# Editing an antibody Fv against a RelE family toxin

The target was a RelE family toxin from a type II toxin-antitoxin system of Nocardiaceae, possibly a single domain of the protein.

Target sequence: MTPNRYSVTFTSSAKRDLKKIAKHDRKLATDLLDFAENLGGNPRPHGCTKLTDREGYRVRFGDFRILYLVLDKEVEVHVFRVGDRKEVY

Starting Fv: VH: QVQLVESGGNVVQPGRSLRLSCTASGFDFGWFKMHWVRQAPDKGLEWVAIITGQVGRTFYADSVKGRFTISRDNSKDTLYLQMNSLRAEDTAVYYCAKEGYYYSPEYSVDVWGQGTTVTVSS VL: DIQMTQSPSTLSASVGDRVTITCRASQSVLSYLAWYQQKPGKAPKLLIYKASSLQSGVPSRFSGSGSGTEFTLTISGLQPDDFATYYCQQLNSGYTFGQGTKVEIK

Predicted starting complex, target first:
């Protein structure tokens, strides 16, 4: 049974990704942050994909991807990358 | 199929309150920004209020701030608009609408309900 | 709040014409602009998102362009089905609509 809400945290790398986006598009950076925080309510939403060559998942937001780990024991989601699809693969 | 169905529109006197509901189906409701947009008779579209997904941040047009409250219940896939201190100029068709930023078409309202009519008259 | 001004307010055109509708923002909205079509008694229908991306199922005679403060919707080869009112909407700061452009078929 899934807990009510996972705690969503961002790694230093993900925070740098968001800061870089915010320099040129504050709206997009805010929306990506809000979208990533939605993972707290459902860490494996429809449209998430398991990563092939490492642990974790990705979800799509337009042309952008959010890459994250789900730590079910800790009830945590760790976002570790945010970027345009060609920059994160 | 994505559907949005509004309800709660009525004829009321000025100063009264009314609560609109919008039931969503066919998508993961809690992930999407939801909008209320209104259209007075023979007038253009006017945005009313927006609420974000799980966190539920809210934004209001100046014309309704302090009188209207947008809310959502993600466990029931339902959007609400509480309208207090209604005025004649609030007379409109009220649309529930879904923003598409999770899956294309992002940064647009991609699905609209059929609307529910609110009439405020003496 | 960002003001959105459409021009013209009303436009008469013949089948086959190229029609252009302009939307101006009071400050930059980047590319966060959408275009909608609305027919009498119906809910609006999305045509264009992110200024220039065509929504699925919309005929290719519709196109959008622009960024920042000035945007256009173009209908190439106007059809009888295109009689409607068209609205732009910015989604950058607030969610403001233009006042609408009614396209009338001659």
């Amino acid at each position: 049974m899934t807990p009510n809400r996972y705690s969503v945290t961002f790694t230093s790398s993900a925070k740098r990704d968001l800061k870089k986006i915010a320099k040129h598009d504050r709206k997009l950076a805010t929306d990506l942050l809000d979208f990533a925080e939605n993972l707290g309510g459902n860490p494996r939403p429809h449209g998430c994909t398991k990563l092939t060559d490492r642990e974790g998942y990705r979800v799509r937001f337009g042309d952008f991807r959010i890459l994250y780990l789900v730590l079910d024991k800790e009830v945590e989601v760790h976002v570790f990358r945010v970027g345009d699809r060609k920059e994160v693969y | 199929q994505v559907q949005l169905v509004e309800s709660g529109g009525n004829v009321v006197q000025p100063g009264r309150s009314l609560r609109l509901s919008c039931t969503a189906s066919g998508f993961d409701f809690g992930w999407f920004k939801m909008h209320w947009v209104r259209q007075a008779p023979d007038k253009g579209l006017e945005w009313v209020a927006i609420i974000t997904g799980q966190v539920g941040r809210t934004f209001y047009a100046d014309s309704v701030k302090g009188r209207f409250t947008i809310s959502r219940d993600n466990s029931k896939d339902t959007l609400y608009l509480q309208m207090n201190s209604l005025r004649a100029e609030d007379t409109a068709v009220y649309y529930c609408a879904k923003e598409g930023y999770y899956y294309s078409p992002e940064y647009s309202v991609d699905v609209w309900g059929q609307g529910t009519t609110v009439t405020v008259s003496s | 709040d960002i003001q959105m001004t459409q021009s013209p307010s009303t436009l008469s055109a013949s089948v086959g014409d190229r029609v252009t509708i302009t939307c101006r923002a009071s400050q930059s909205v980047l590319s966060y602009l959408a275009w909608y079509q609305q027919k009498p008694g119906k809910a609006p229908k999305l045509l264009i998102y992110k200024a220039s991306s065509l929504q699925s199922g919309v005929p290719s005679r519709f196109s959008g362009s622009g960024s920042g403060t000035e945007f256009t919707l173009t209908i190439s080869g106007l059809q009888p089905d295109d009689f409607a009112t068209y609205y732009c909407q910015q989604l950058n700061s607030g969610y403001t609509f233009g006042q609408g452009t009614k396209v009338e078929i001659k």

The site centred on a helical stretch of the target bearing K27, the acidic D31, D34 and E37, and F35 and N38, with loop residue D25 and strand residue F61 nearby. Numbering runs sequentially along each chain and follows no antibody scheme. All structures and outcomes here were predicted by a model, and none was tested in the laboratory.

## Heavy-chain Q54Y + Y103N

Heavy-chain Q54Y + Y103N improved predicted binding over the starting Fv. In CDR-H2, Q54 had rested against target N38 and made a backbone hydrogen bond to it. Tyrosine kept both contacts and reached target G41, while heavy-chain W31 gained packing against target N42. In CDR-H3, N103 gave up the tyrosine's hydrogen bond to the backbone of target H46. Broader packing may have outweighed that loss, though neither edit was tested alone. This variant became the running best.

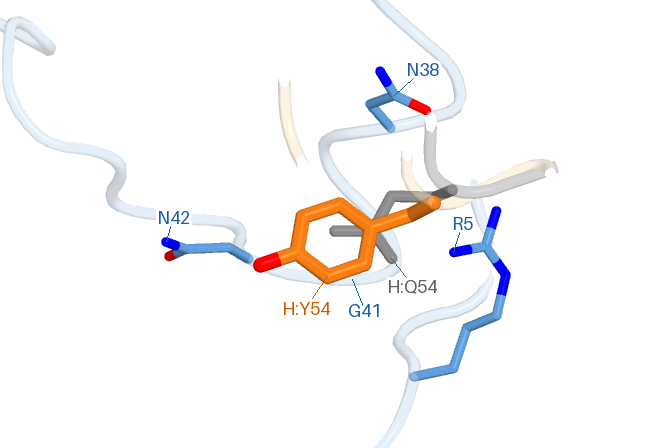
Heavy-chain Q54Y is shown near target R5, N38, G41 and N42, with the old side chain gray, the new one orange and target residues blue. Dashes in these pictures mark polar contacts in a single prediction; the text goes by what most predictions agree on, which may be fewer bonds.

## Heavy-chain G53A + light-chain Y32L

With heavy-chain G53A + light-chain Y32L, the Fv was far less likely to bind, by the model, and could not be placed reliably. G53 had only grazed target N38, whereas Y32, in CDR-L1, had hydrogen-bonded to target D25 and packed against D25 and K27. Leucine's side chain cannot make that bond, and alanine may have strained CDR-H2.

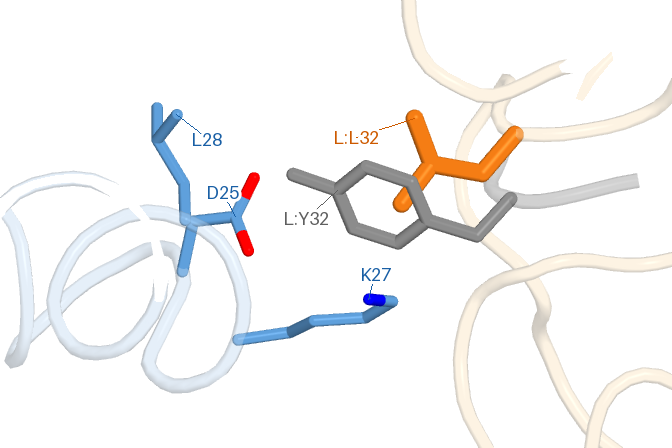
Light-chain Y32L is shown with target D25, K27 and L28.

## Heavy-chain Y54N + Y102L

Heavy-chain Y54N + Y102L greatly reduced predicted binding, leaving no dependable model of the complex. Y54 had covered target N38 and G41. Y102, in CDR-H3, had lain against target F35 and F61, its backbone hydrogen-bonded to that of G62. Removing both rings plausibly cost too much packing surface.

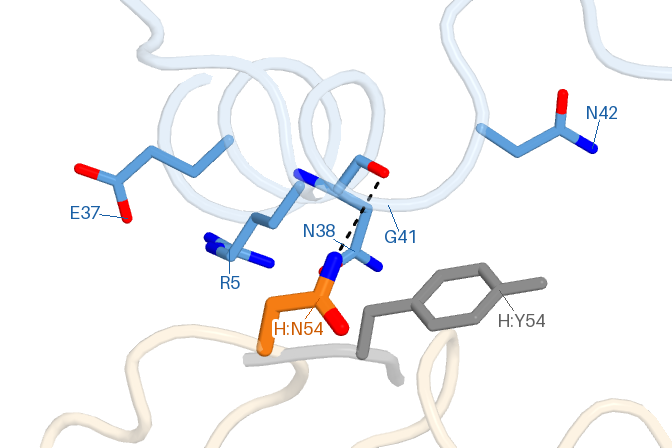
Heavy-chain Y54N is shown near target R5, N38 and G41.

## Heavy-chain G53Q + Y102L

Heavy-chain G53Q + Y102L was expected to hurt badly, and the Fv's placement was uncertain. Glutamine added bulk where glycine had skimmed target N38, and leucine replaced the ring that met target F35 and F61. A second large drop cast suspicion on Y102L, but each time another edit accompanied it.

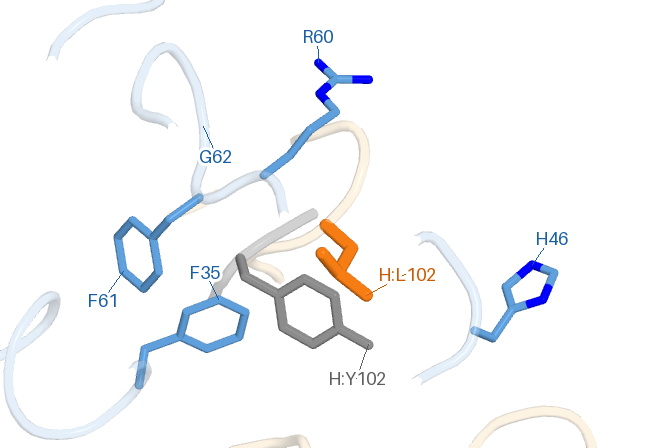
Heavy-chain Y102L is overlaid on the earlier design's pose, near target F35, F61 and G62.

## Heavy-chain Y54K + light-chain Y32F

Predicted binding fell sharply with heavy-chain Y54K + light-chain Y32F, and no trustworthy arrangement emerged. Lysine put a flexible, charged chain where a ring had met target N38 and G41, perhaps unfavorably close to target R5. Phenylalanine lacked the hydroxyl for bonding to target D25.

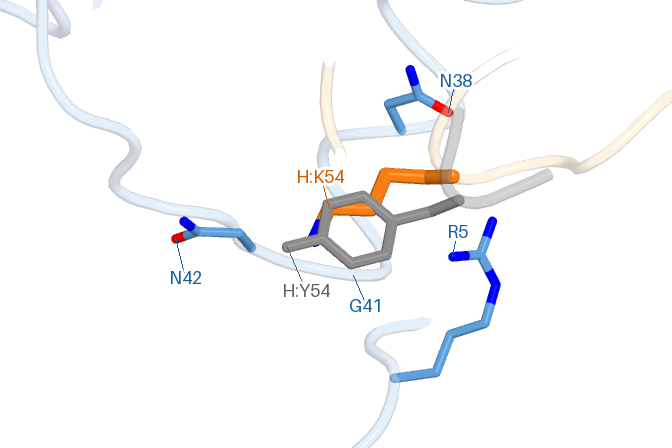
Heavy-chain Y54K is overlaid on the earlier design's pose, beside target R5, N38 and G41.

## Heavy-chain Y54H + light-chain L91G

Heavy-chain Y54H + light-chain L91G was expected to reduce affinity greatly. The new contacts could not be read with confidence. Histidine offered target N38 and G41 a smaller, more polar ring. L91, in CDR-L3, had made a backbone hydrogen bond to target K27. Glycine could do the same in principle, but may have loosened the loop.

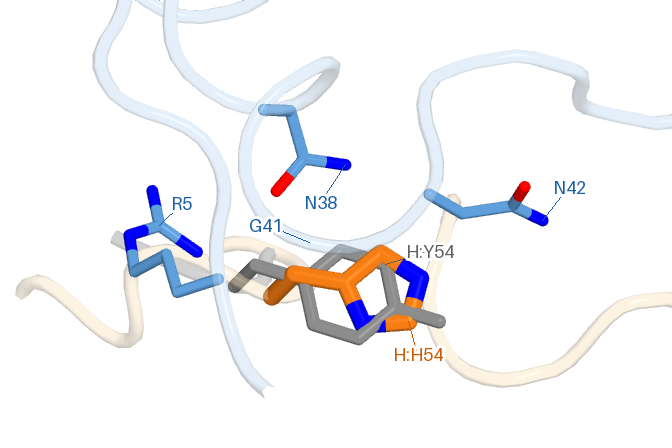
Heavy-chain Y54H is shown with target R5, N38, G41 and N42.

## Heavy-chain Y54S + Y102F

Heavy-chain Y54S + Y102F reduced predicted binding. Serine hydrogen-bonded to target R5 and N38 but lost the packing against N38 and G41, and heavy-chain W31 lost contact with target N42. F102 still met target F35 and F61, without the backbone bond to G62. The added polar contacts apparently did not repay these losses.

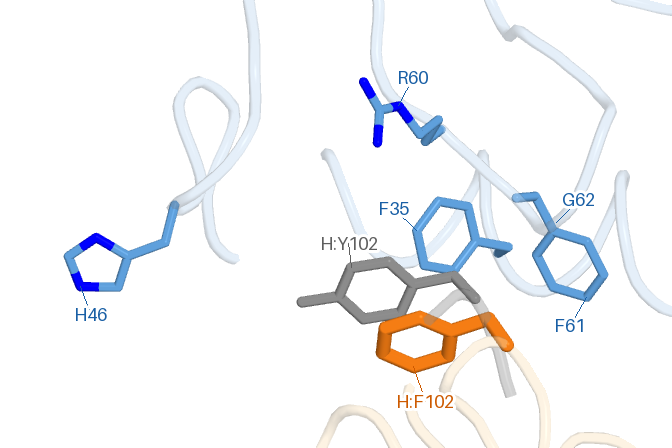
Heavy-chain Y102F is shown beside target F35, F61 and G62.

## Heavy-chain R57N + light-chain Y32N

By the model, heavy-chain R57N + light-chain Y32N made binding much less likely, with no convincing docked structure. R57, in CDR-H2, had formed a salt bridge with target D34, which neutral asparagine cannot do. At light-chain position 32, asparagine may have been too short to replace tyrosine against target D25 and K27.

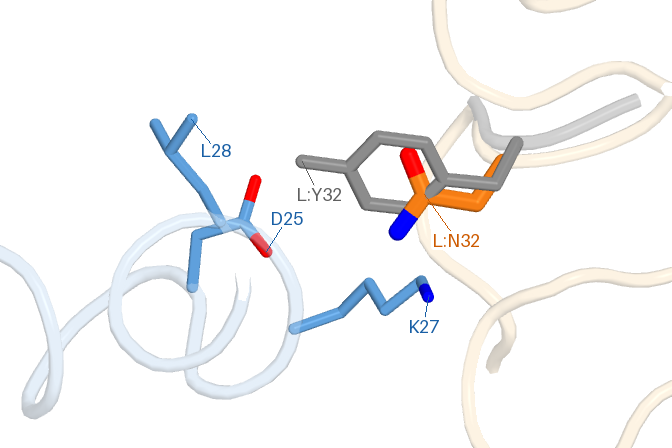
Light-chain Y32N is shown near target D25, K27 and L28.

## Heavy-chain Y101R + light-chain L91P

Heavy-chain Y101R + light-chain L91P was expected to hurt severely, and the complex was left poorly defined. Y101, in CDR-H3, had packed against target D31, F35 and F61 and hydrogen-bonded to the D31 backbone. Arginine probably suited this partly aromatic surface less well. Proline, which restricts the backbone, may have disturbed CDR-L3 near target K27.

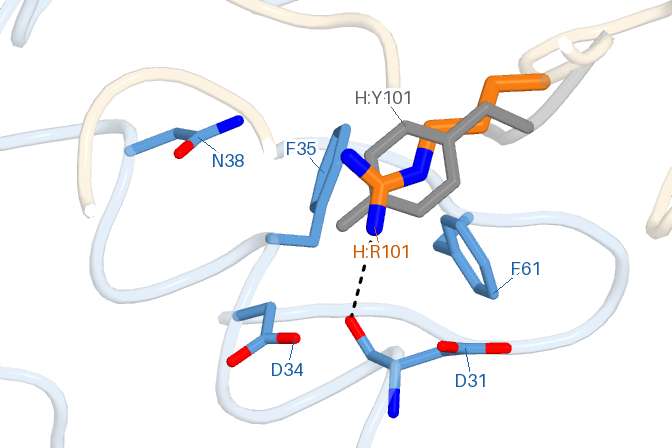
Heavy-chain Y101R is shown with target D31, D34, F35 and F61.

## Light-chain Y32F + K50V

Predicted binding was reduced by light-chain Y32F + K50V. F32 stayed against target K27 but lost both its hydrogen bond and its packing with D25. Light-chain Y95 also lost a hydrogen bond to target K27, although heavy-chain R57 gained a salt bridge with target E37. Position 50, in CDR-L2, made no lasting contact before or after, so the missing hydroxyl is a plausible but unproven cause.

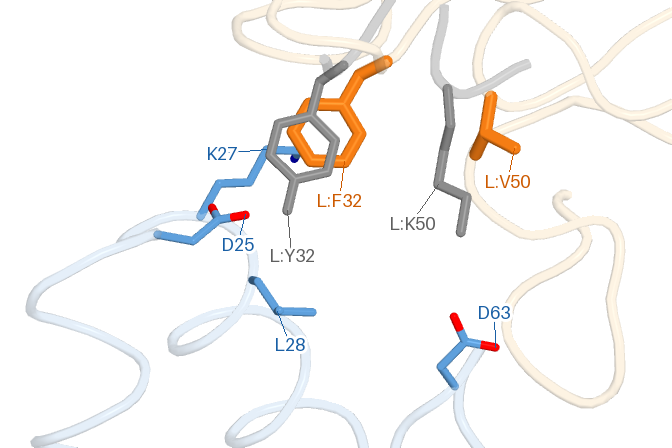
Light-chain Y32F + K50V is shown with target D25, K27, L28 and D63.

## Heavy-chain K33R + light-chain Y32H

Heavy-chain K33R + light-chain Y32H was expected to enhance affinity. In CDR-H1, K33 had formed a salt bridge with target D31. Arginine's broad charged group engaged both D31 and D34, while remaining near the like-charged target K27. H32 preserved the hydrogen bond to target D25 and the packing against K27, and heavy-chain R57 gained a salt bridge with target E37.

Fuller pairing with the acidic helix may have offset the losses: heavy-chain Y107 let go of target D31 and F61, and light-chain L91 lost its backbone bond to target K27. Both edits entered the running best.

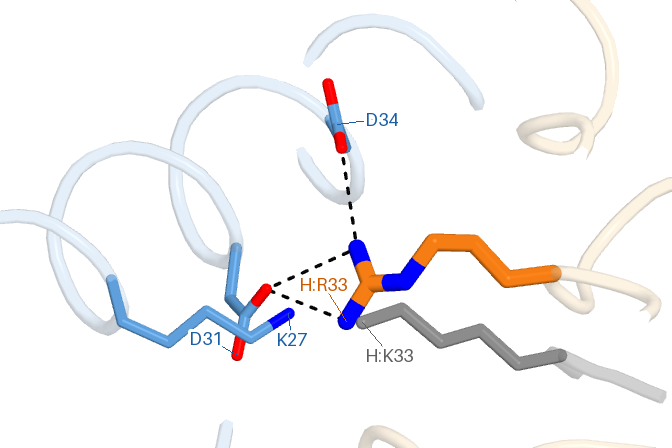
Heavy-chain K33R is shown beside target K27, D31 and D34.

## Heavy-chain R33F + Y107F

Heavy-chain R33F + Y107F left the Fv less likely to bind, by the model. F33 lay against target D31 and D34 but could not form arginine's salt bridges, a probable cost. In CDR-H3, residue 107 shifted from target K27 to L28, and Y102 lost its packing against target F35 and F61. Target D63 gained a salt bridge with light-chain K50 but also came near the like-charged heavy-chain E106.

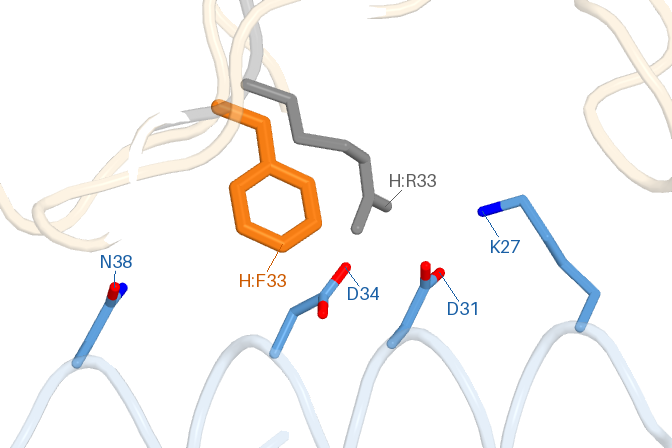
Heavy-chain R33F is shown with target K27, D31, D34 and N38.

## Heavy-chain Y101W + V109R

Heavy-chain Y101W + V109R greatly improved predicted binding. Tryptophan kept tyrosine's packing against target D31, D34, F35 and F61, without its hydrogen bonds to the D31 and F35 backbone. Elsewhere in CDR-H3, Y102 left target F35 and F61, while N103 settled against F61 and formed a backbone-to-backbone hydrogen bond with target G62.

The larger ring may have covered this surface better. Residue 109 had no persistent target contact as valine or arginine, so the contacts cannot explain any contribution it made. The pair was carried forward in the running best.

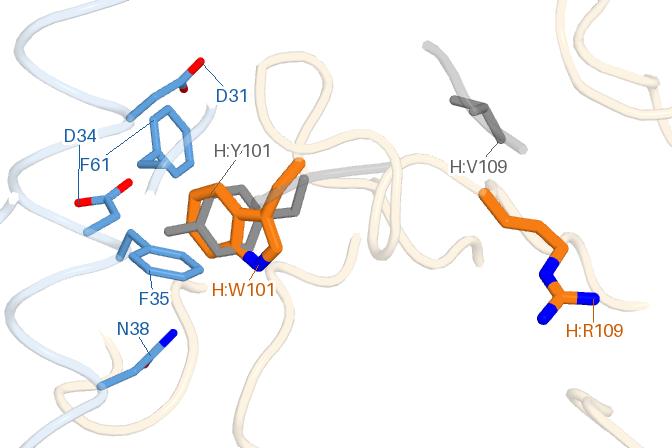
Heavy-chain Y101W + V109R is shown with target D31, D34, F35 and F61.

## Heavy-chain R33V + W101S

A large drop in predicted binding followed heavy-chain R33V + W101S. Valine lost the salt bridges to target D31 and D34, and serine merely brushed target F61 where tryptophan had packed broadly. Heavy-chain E99 also lost its salt bridge with target K27. Both small side chains probably left the helix poorly covered.

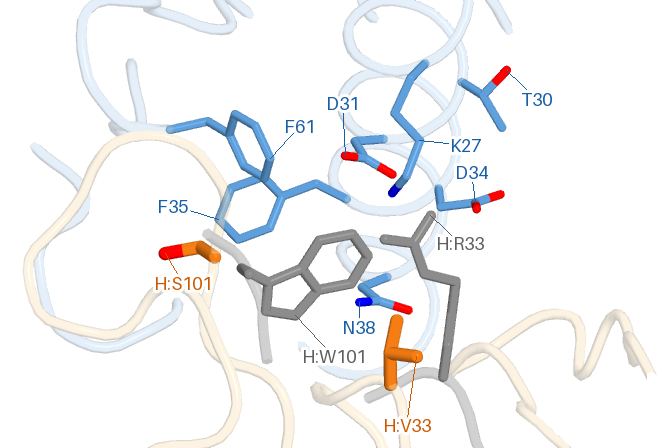
Heavy-chain R33V + W101S is shown with target K27, D31, D34, F35 and F61.

## Heavy-chain Y54F + R57E

Heavy-chain Y54F + R57E left predicted binding essentially unchanged. F54 retained the packing against target R5, N38, G40 and G41 and the backbone bond to N38, but lost tyrosine's hydrogen bond to the backbone of target Y6. E57 gave up the salt bridges with target D34 and E37, and heavy-chain N103 lost its bond to target G62. The contacts do not explain why these losses cost so little, though the ring at 54 may matter more than its hydroxyl. The running best stayed as it was.

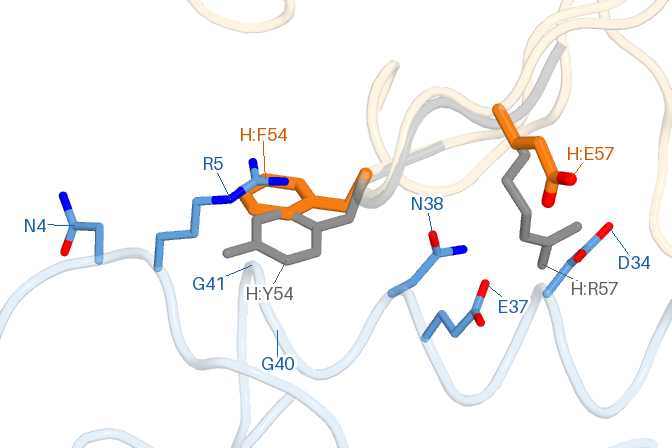
Heavy-chain Y54F + R57E is shown with target R5, D34, E37, N38 and G41.

## The resulting design

The best design overall combined heavy-chain K33R + Q54Y + Y101W + Y103N + V109R with light-chain Y32H. Its interface was modelled confidently, and its predicted binding was far better than that of the starting Fv.

Final Fv: VH: QVQLVESGGNVVQPGRSLRLSCTASGFDFGWFRMHWVRQAPDKGLEWVAIITGYVGRTFYADSVKGRFTISRDNSKDTLYLQMNSLRAEDTAVYYCAKEGWYNSPEYSRDVWGQGTTVTVSS VL: DIQMTQSPSTLSASVGDRVTITCRASQSVLSHLAWYQQKPGKAPKLLIYKASSLQSGVPSRFSGSGSGTEFTLTISGLQPDDFATYYCQQLNSGYTFGQGTKVEIK

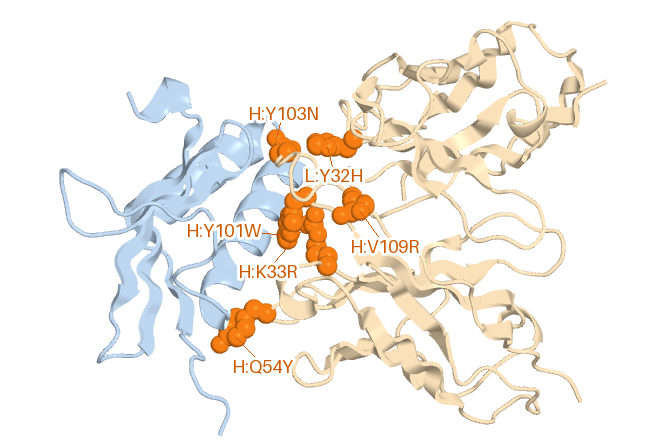
The whole final complex is shown with the target pale blue, the Fv pale orange and side chains that differ from the start as orange spheres.

## What this target wants from a binder

Because edits came in pairs, preferences at single positions remain inferences. The predictions favor a large aromatic at heavy-chain 101, best of all tryptophan, against target D31, D34, F35 and F61. They also favor tyrosine or phenylalanine at heavy-chain 54 over target N38 and G41, with the unedited heavy-chain W31 also meeting N38. For the acidic residues, they favor arginine at heavy-chain 33 to pair with target D31 and D34, and a hydrogen-bonding ring, histidine or tyrosine, at light-chain 32 for target D25. The salt bridges of heavy-chain R57 appeared dispensable.

The predictions argue against small or charged replacements at heavy-chain 54 and 101, histidine at 54, and nonpolar residues at heavy-chain 33 or light-chain 32. They also counsel caution in replacing heavy-chain G53 or Y102, or light-chain L91, since every variant that did so had reduced predicted binding.